The target is the late competence development protein ComFB from Cyanobacteriota.

Target sequence: MDTGQTERIIKYRNVLESLVAQETCRQLMNLPPKLVKYINPAQVIAYALNRLPPLYATSFEGWQRQQKRATEELGTQITSAVRQGLAAVQRDPLKRVTPLPLIVVEEIKPQEMQTLLKC

Starting binder sequence: SVLEEADMTPSQKRAIREFLEDVFGSADDVLSVERVHIDPPDIEPPGNDTLRVRYRYEGKIYTLIHMAGSNPETAGTLKYAAVDVEPA

Folding the sequences together gives this model.
């Protein structure tokens, strides 16, 4: 069966996204379960990522190396940033906000590359 | 009690009591209620009233941030909980 859908391709990624999401889940699981329903994990994750050093990778091998490094060297900083995010984020479950669109990352077209290189 | 004496509207007091009773099973261990301004540049904009509630539960102090809604659908209700937890 051919869906005809364009596969999402991620050209670069902050390797901390998964580690911060895991830590956020861990801290949420330590809260009373009924409190967790009032917390938007995406806001906690975004807050924490903005307080951690950026660690981007452009290849799977780079991602693996940087994720291992982050696990070994940034554990305390990740835990602290997530805790700070839990203390700082706010959400209104009745407030309507526009979700982020799905991001389809495509290769830069040749014409667009020529434009960028004129800089 | 701390909750009953706090500088809040009757609707806010009811909303916080209902939240605490839902989450913790009681509203009897409120340690403080303060009005605060929170400036979260990378998250949703704050409402007009932001309240910091400290609540003791099972050997921990939960600091909970609540906002009253700023539009007619949400006026007089509290809708957020940001959480910081520390040992009692």
């Amino acid at each position: 069966m051919d869906t005809g859908q364009t596969e999402r391709i991620i050209k670069y990624r902050n390797v901390l996204e998964s580690l911060v999401a895991q830590e956020t889940c861990r801290q949420l699981m330590n809260l009373p379960p009924k409190l967790v329903k009032y917390i938007n994990p995406a806001q906690v994750i975004a807050y924490a990522l903005n307080r951690l050093p950026p660690l981007y990778a452009t290849s799977f091998e780079g991602w693996q190396r940087q994720q291992k490094r982050a696990t070994e060297e940034l554990g305390t900083q990740i835990t602290s940033a997530v805790r700070q995010g839990l203390a700082a984020v706010q959400r209104d479950p009745l407030k309507r906000v526009t979700p982020l669109p799905l991001i389809v990352v495509e290769e830069i077209k040749p014409q667009e590359m020529q434009t960028l290189l004129k800089c | 009690s701390v909750l009953e004496e706090a500088d809040m509207t009757p609707s806010q007091k009811r909303a916080i009591r209902e939240f605490l009773e839902d989450v913790f099973g009681s509203a009897d261990d409120v340690l403080s209620v303060e009005r605060v301004h929170i400036d979260p540049p990378d998250i949703e904009p704050p409402g007009n009233d932001t309240l910091r509630v400290r609540y003791r539960y099972e050997g921990k102090i939960y600091t909970l941030i609540h906002m009253a809604g700023s539009n007619p659908e949400t006026a007089g209700t509290l809708k957020y909980a940001a959480v910081d937890v520390e040992p009692a």

Every structure and binding outcome here comes from computation, with nothing measured by experiment.

## Mutant 1

Q: Binder Asp22 forms a salt bridge with target Lys37 and a hydrogen bond to Tyr38. Binder Leu64 and Val83 touch target Leu35, and Val83 also pairs with the backbone of target Leu86. What do Asp22Trp, Leu64Trp and Val83Leu do together?

A: The mutant ranks lower than the start, which remains the working design. No reliable binding arrangement emerges. Crowding around target Leu35 and loss of the salt bridge are both plausible causes.

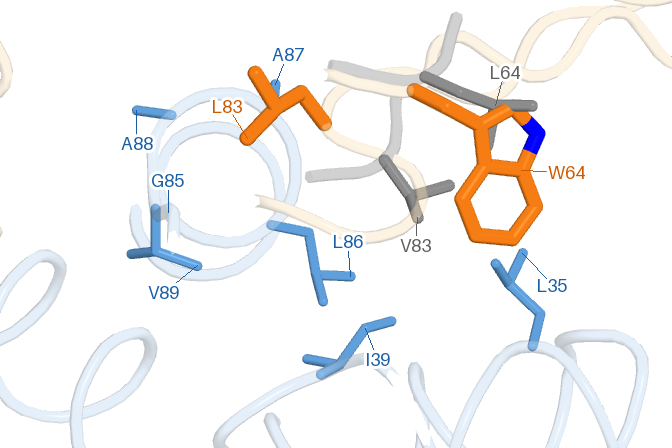
Val83Leu and Leu64Trp are overlaid on the earlier pose near target Leu35 and Leu86, with old side chains gray, new ones orange and target residues blue. The close-ups each come from a single predicted structure, whose polar contacts are dashed; only those that persist from model to model count as bonds in the text.

## Mutant 2

Q: Binder loop residue Ile43 rests against target Gln43. How does Ile43Val fare?

A: The ranking is essentially unchanged, so isoleucine stays. Valine only grazes Gln43, and binder Met67 leaves target Gln90, suggesting that neither contact contributes much.

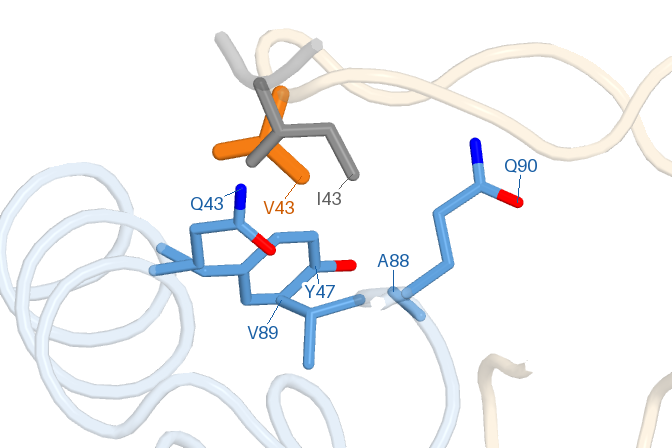
Ile43Val is shown near target Gln43 and Tyr47.

## Mutant 3

Q: Leu64, on the binder's third strand, touches target Leu35. What follows from Leu64Ala alone?

A: It is predicted to weaken binding and is dropped. The binder cannot be placed with confidence, perhaps because alanine leaves a hydrophobic gap at or beneath the interface.

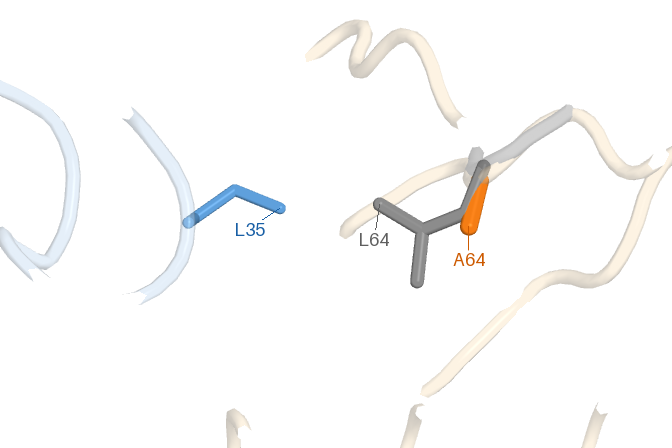
Leu64Ala is shown beside target Leu35.

## Mutant 4

Q: Binder Ile43 meets target Gln43, and Tyr57, on the binder's second strand, lies against target Pro32. What happens with Ile43Val plus Tyr57Thr?

A: The pair ranks lower and is set aside, with no dependable pose. Since Ile43Val alone is neutral, suspicion falls on removing the aromatic ring from the proline.

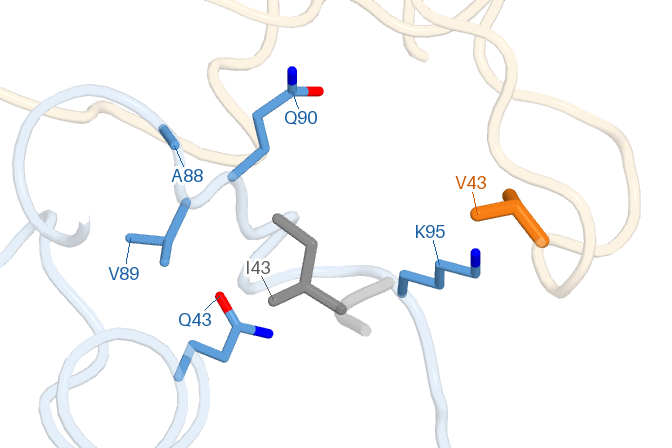
Ile43Val is overlaid on the earlier pose near target Gln43 and Val89.

## Mutant 5

Q: In the binder's first helix, Phe19 touches target Leu35 and Tyr38, while Asp22 engages target Lys37 and Tyr38. Binder loop residue Glu44 pairs with target Lys95. How do Phe19Met, Asp22Gly and Glu44Asp compare?

A: Predicted binding weakens, and none is kept. The placement is uncertain. Losing a ring, putting glycine in a helix and shortening an acidic side chain could each contribute.

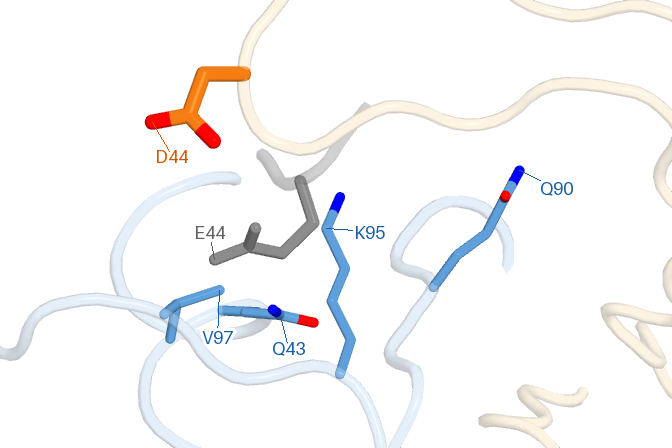
Glu44Asp is overlaid on the earlier pose near target Lys95.

## Mutant 6

Q: On the binder's fourth strand, Tyr80 lies along target Gln90, Arg91 and Asp92, and Val83 meets target Leu35 and Leu86. What comes of Tyr80Asp with Val83Phe?

A: This mutant ranks below the working design and is discarded. Without a trustworthy pose, one can only suppose that aspartate sacrifices packing or that phenylalanine is too bulky.

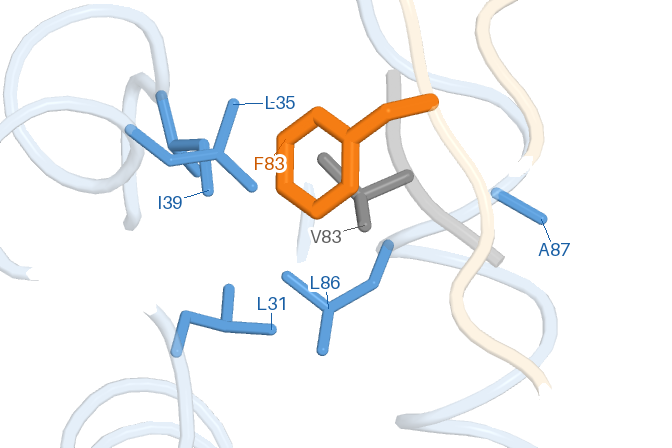
Val83Phe is shown among target Leu31, Leu35 and Ile39.

## Mutant 7

Q: Binder helix residue Val23 touches target Leu35 and Tyr38, and binder strand residue Asp84 forms a salt bridge with target Arg83. What about Val23Trp with Asp84Trp?

A: Together they are predicted to weaken binding, so neither stays. The modelled complex is unreliable, possibly through crowding at the helix or loss of the charge pair.

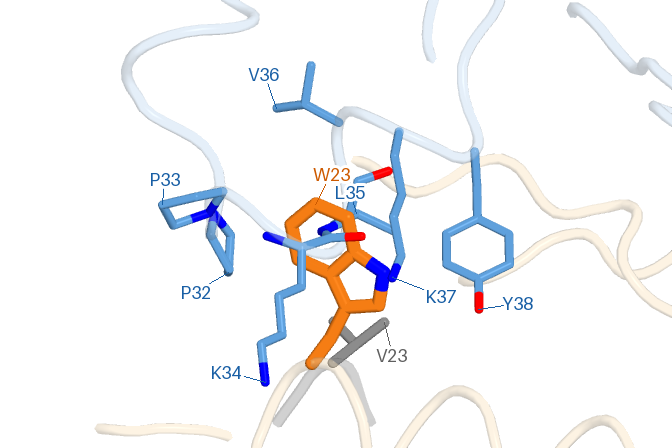
Val23Trp is overlaid on the earlier pose near target Leu35 and Tyr38.

## Mutant 8

Q: Binder Leu64 contacts target Leu35. Where does Leu64Val rank?

A: It ranks about level, and leucine stays. Valine has no consistent target contact, but binder Leu78 and Ala81 reach target Tyr38, and binder Tyr80 reaches target Val89. These gains may compensate, or valine may preserve hydrophobic support that alanine cannot.

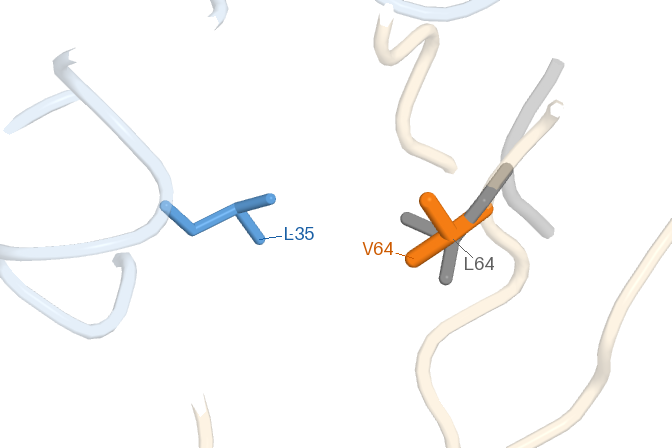
Leu64Val is shown beside target Leu35.

## Mutant 9

Q: On the binder's strands, Ile65 grazes target Gln90 and Lys79 rests on target Asp92. What do Ile65Val and Lys79Arg change?

A: Predicted binding hardly moves, and neither is adopted. Valine still grazes Gln90, while arginine adds a salt bridge and backbone hydrogen bond with Asp92. Binder Asp22 gains target Lys34, and binder Met67 loses Gln90. Exposed charge pairs may gain little because water competes for them.

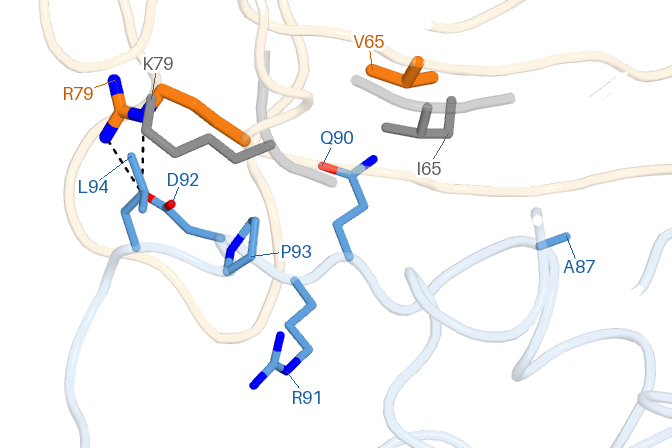
Lys79Arg and Ile65Val are shown near target Gln90 and Asp92.

## Mutant 10

Q: Binder loop residue Ile38 has no lasting contact with the target. Does Ile38Val matter?

A: The rank is much the same, and the working design stands. Valine makes no regular contact either, so the missing methyl group probably costs little.

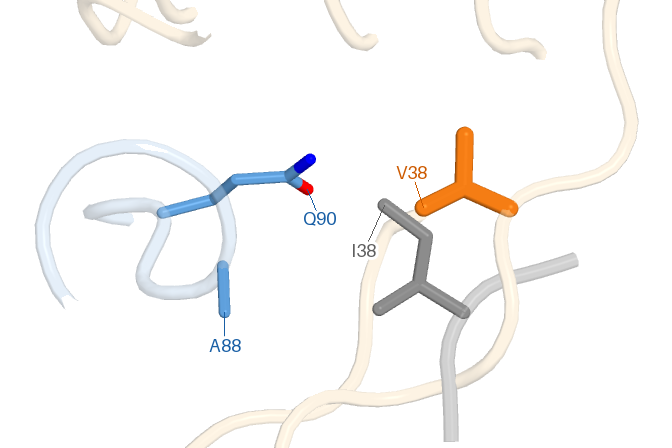
Ile38Val is shown with target Ala88 and Gln90.

## Mutant 11

Q: Ala81, on the binder's fourth strand, only brushes target Leu35 and Val89. What does Ala81Leu do?

A: It ranks higher and becomes the working design. Leucine packs against target Tyr38 and forms a backbone hydrogen bond with target Gln90. Binder Ile38 and Tyr80 reach target Val89, and binder Asp42 pairs with target Arg91, though binder Met67 and Thr74 lose contacts. The larger hydrophobic side chain likely fills spare room and settles the strand.

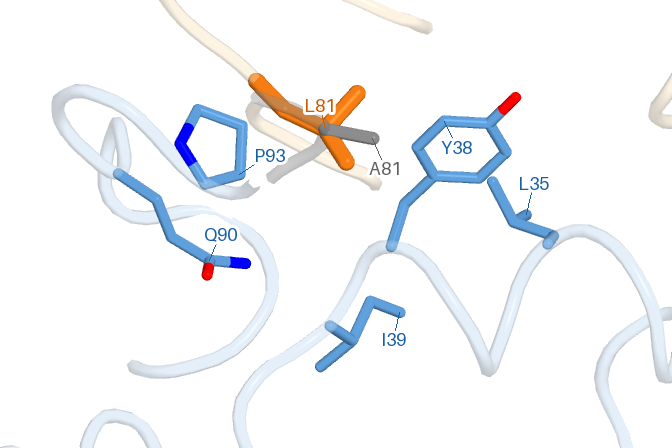
Ala81Leu is shown near target Leu35, Tyr38 and Gln90.

## Mutant 12

Q: Binder loop residue Pro40 lacks a stable target contact, while binder Tyr80 now touches target Val89 and Arg91. How do Pro40Asp and Tyr80Leu fare?

A: They are predicted to strengthen binding, and both carry forward. Aspartate forms a salt bridge with Arg91, and leucine lies against target Tyr38, which binder Leu81 releases. Binder Phe19 also gains target Leu35. The charge pair, the repacking or both could be responsible.

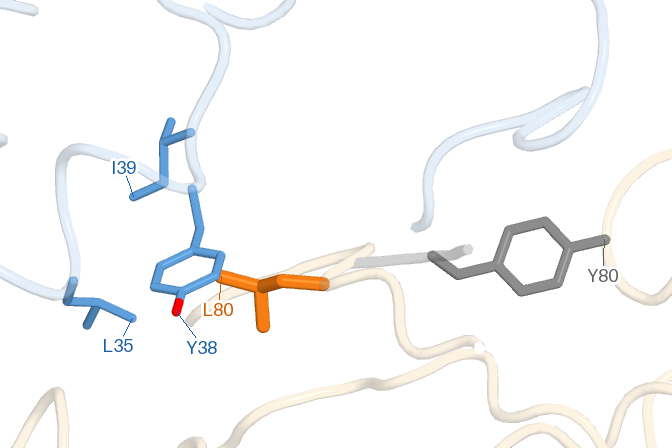
Tyr80Leu is shown near target Leu35, Tyr38 and Ile39, with the old binder overlaid on the new pose.

## Mutant 13

Q: Lys60, on the binder's third strand, skims target Asn30. Binder Val83 touches target Leu35 and pairs with the target backbone at Leu86 and Ala87. What results from Lys60Phe with Val83Ile?

A: The combination ranks lower and is dropped. Phenylalanine finds no steady partner, while isoleucine keeps valine's contacts and adds target Ile39. The contacts do not explain the decline.

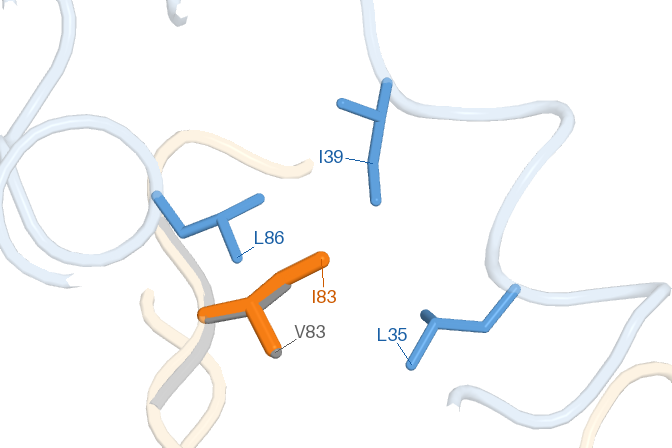
Val83Ile is shown among target Leu35, Ile39 and Leu86.

## Mutant 14

Q: On the binder's second strand, Asn48 grazes target Leu94 and Thr50 has no regular target contact. Binder Leu80 touches target Tyr38. What do Asn48Tyr, Thr50Asn and Leu80Tyr do?

A: The mutant ranks higher, so all three enter the working design. Tyr48 packs against Leu94, Asn50 stays unengaged, and the restored Tyr80 now spans target Leu35, Tyr38, Ile39 and Gln90. Binder Asp42 switches from target Arg91 to Lys95. Broader aromatic packing probably helps, although no mutation is isolated.

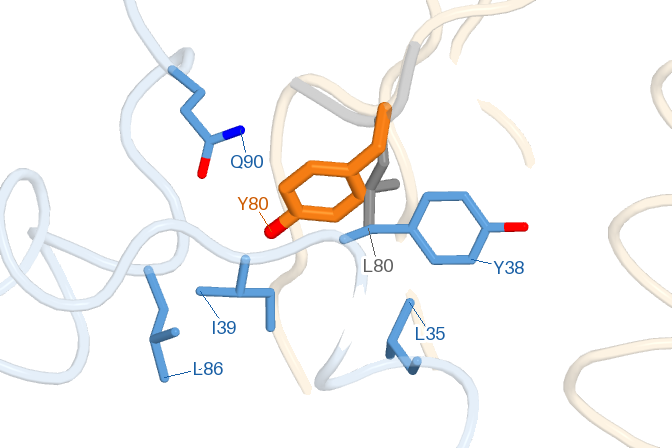
Leu80Tyr is shown among target Leu35, Tyr38, Ile39 and Gln90.

## Mutant 15

Q: Binder Tyr62, on the third strand, covers target Pro32. Binder Leu81 touches target Val89 and Pro93 and bonds to the Gln90 backbone. What follows from Tyr62Met and Leu81Ser?

A: Predicted binding weakens sharply, and both are rejected. No convincing pose remains. Losing the ring against proline, or putting a small polar residue on a hydrophobic patch, may be the cause.

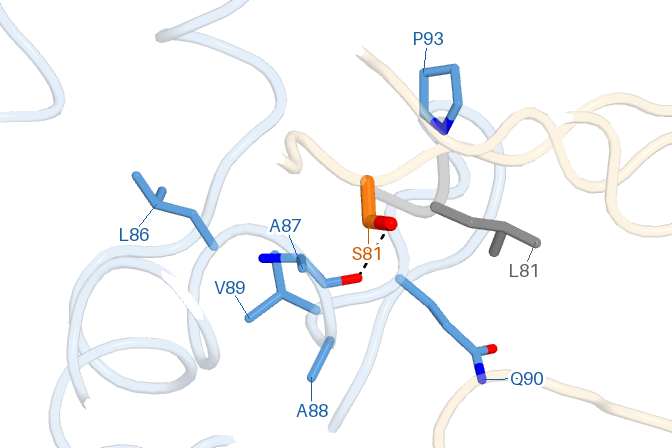
Leu81Ser is shown near target Val89, Gln90 and Pro93.

## Mutant 16

Q: Binder Val83 sits against target Leu35 and Leu86, with backbone bonds to Leu86 and Ala87. How does Val83Ala compare?

A: It ranks far lower, so valine stays. Alanine merely brushes Ala87, the binder shifts, and its salt bridges to target Arg91 and Lys95 disappear. Valine's branched side chain apparently anchors the strand, with effects across the interface.

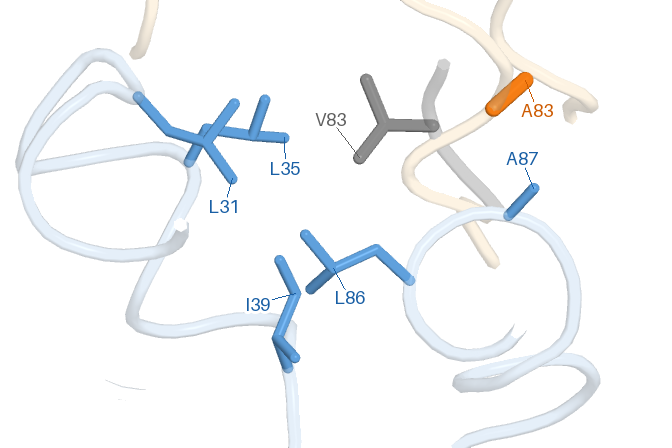
Val83Ala is shown near target Leu35, Leu86 and Ala87.

## Mutant 17

Q: Binder Lys79 lies along target Pro93 and Leu94, while binder Asp84 pairs with target Arg83 and touches Ala87. What happens with Lys79Gln and Asp84Ala?

A: The pair is predicted to weaken binding and is not kept. Glutamine retains the packing and adds a hydrogen bond to the Pro93 backbone, whereas alanine scarcely reaches Ala87. The lost salt bridge is a likely cause, though contacts also change elsewhere.

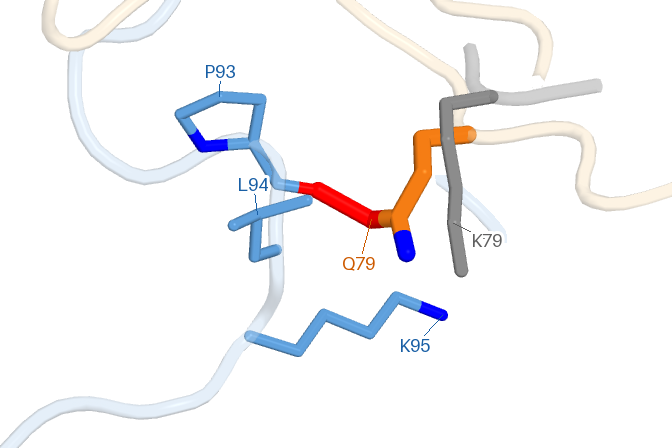
Lys79Gln is shown beside target Pro93 and Leu94.

## Mutant 18

Q: Binder Tyr48 touches target Leu94, binder Tyr80 spans target Leu35, Tyr38, Ile39 and Gln90, and binder Val83 packs against target Leu35 and Leu86. Where do Tyr48Arg, Tyr80Phe and Val83Leu rank?

A: They rank lower, leaving the working design unchanged. Most contacts survive, and leucine trades packing against Leu86 for target Leu31 and Ile39, while binder Lys79 loses Leu94. Leucine may fit less well than valine, but the contacts give no clear explanation.

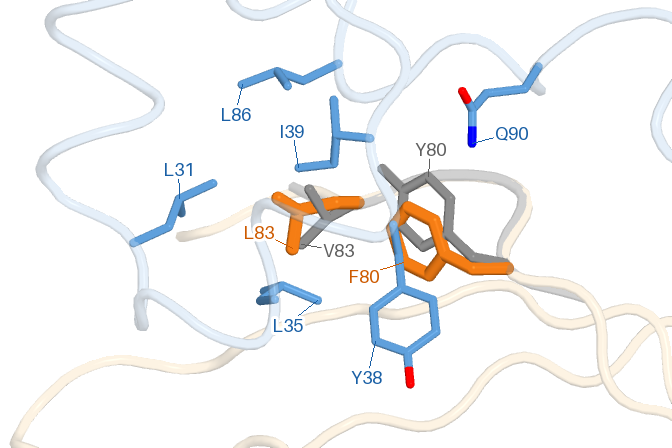
Val83Leu and Tyr80Phe are shown near target Leu31, Leu35, Tyr38 and Ile39.

## What the predictions favor

Mutant 14 is the best overall and ranks far higher than the start, differing from it by Pro40Asp, Asn48Tyr, Thr50Asn and Ala81Leu.

Final binder sequence: SVLEEADMTPSQKRAIREFLEDVFGSADDVLSVERVHIDDPDIEPPGYDNLRVRYRYEGKIYTLIHMAGSNPETAGTLKYLAVDVEPA

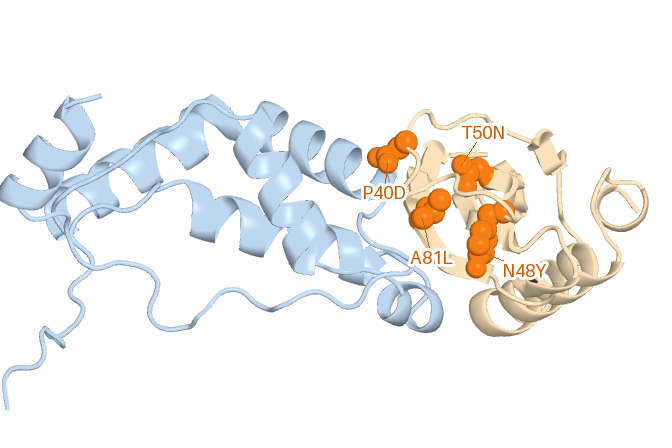
The final complex shows the target in pale blue and the binder in pale orange, with side chains that differ from the start as orange spheres.

The predictions favor a binder strand that hydrogen-bonds to the target backbone at Leu86, Ala87 and Gln90 while covering nearby hydrophobic surface. On that strand they prefer valine at 83 against target Leu35, leucine at 81 against target Val89 and Pro93, and probably tyrosine at 80 against target Tyr38.

Around this center, binder Phe19, Val23 and Leu64 cover target Leu35, with valine tolerated at 64. Aromatic binder residues 24, 57 and 62 meet target Pro32, and binder Tyr48 meets target Leu94. Aspartates at binder positions 22, 40, 42 and 84 complement the target's lysines and arginines.

The clearest changes to avoid are alanine at binder positions 64 and 83. Larger residues at 83, tryptophans around target Leu35, and removal of the rings at 57 and 62 or the acids at 22 and 84 also look unfavorable, although that evidence comes only from combined mutations.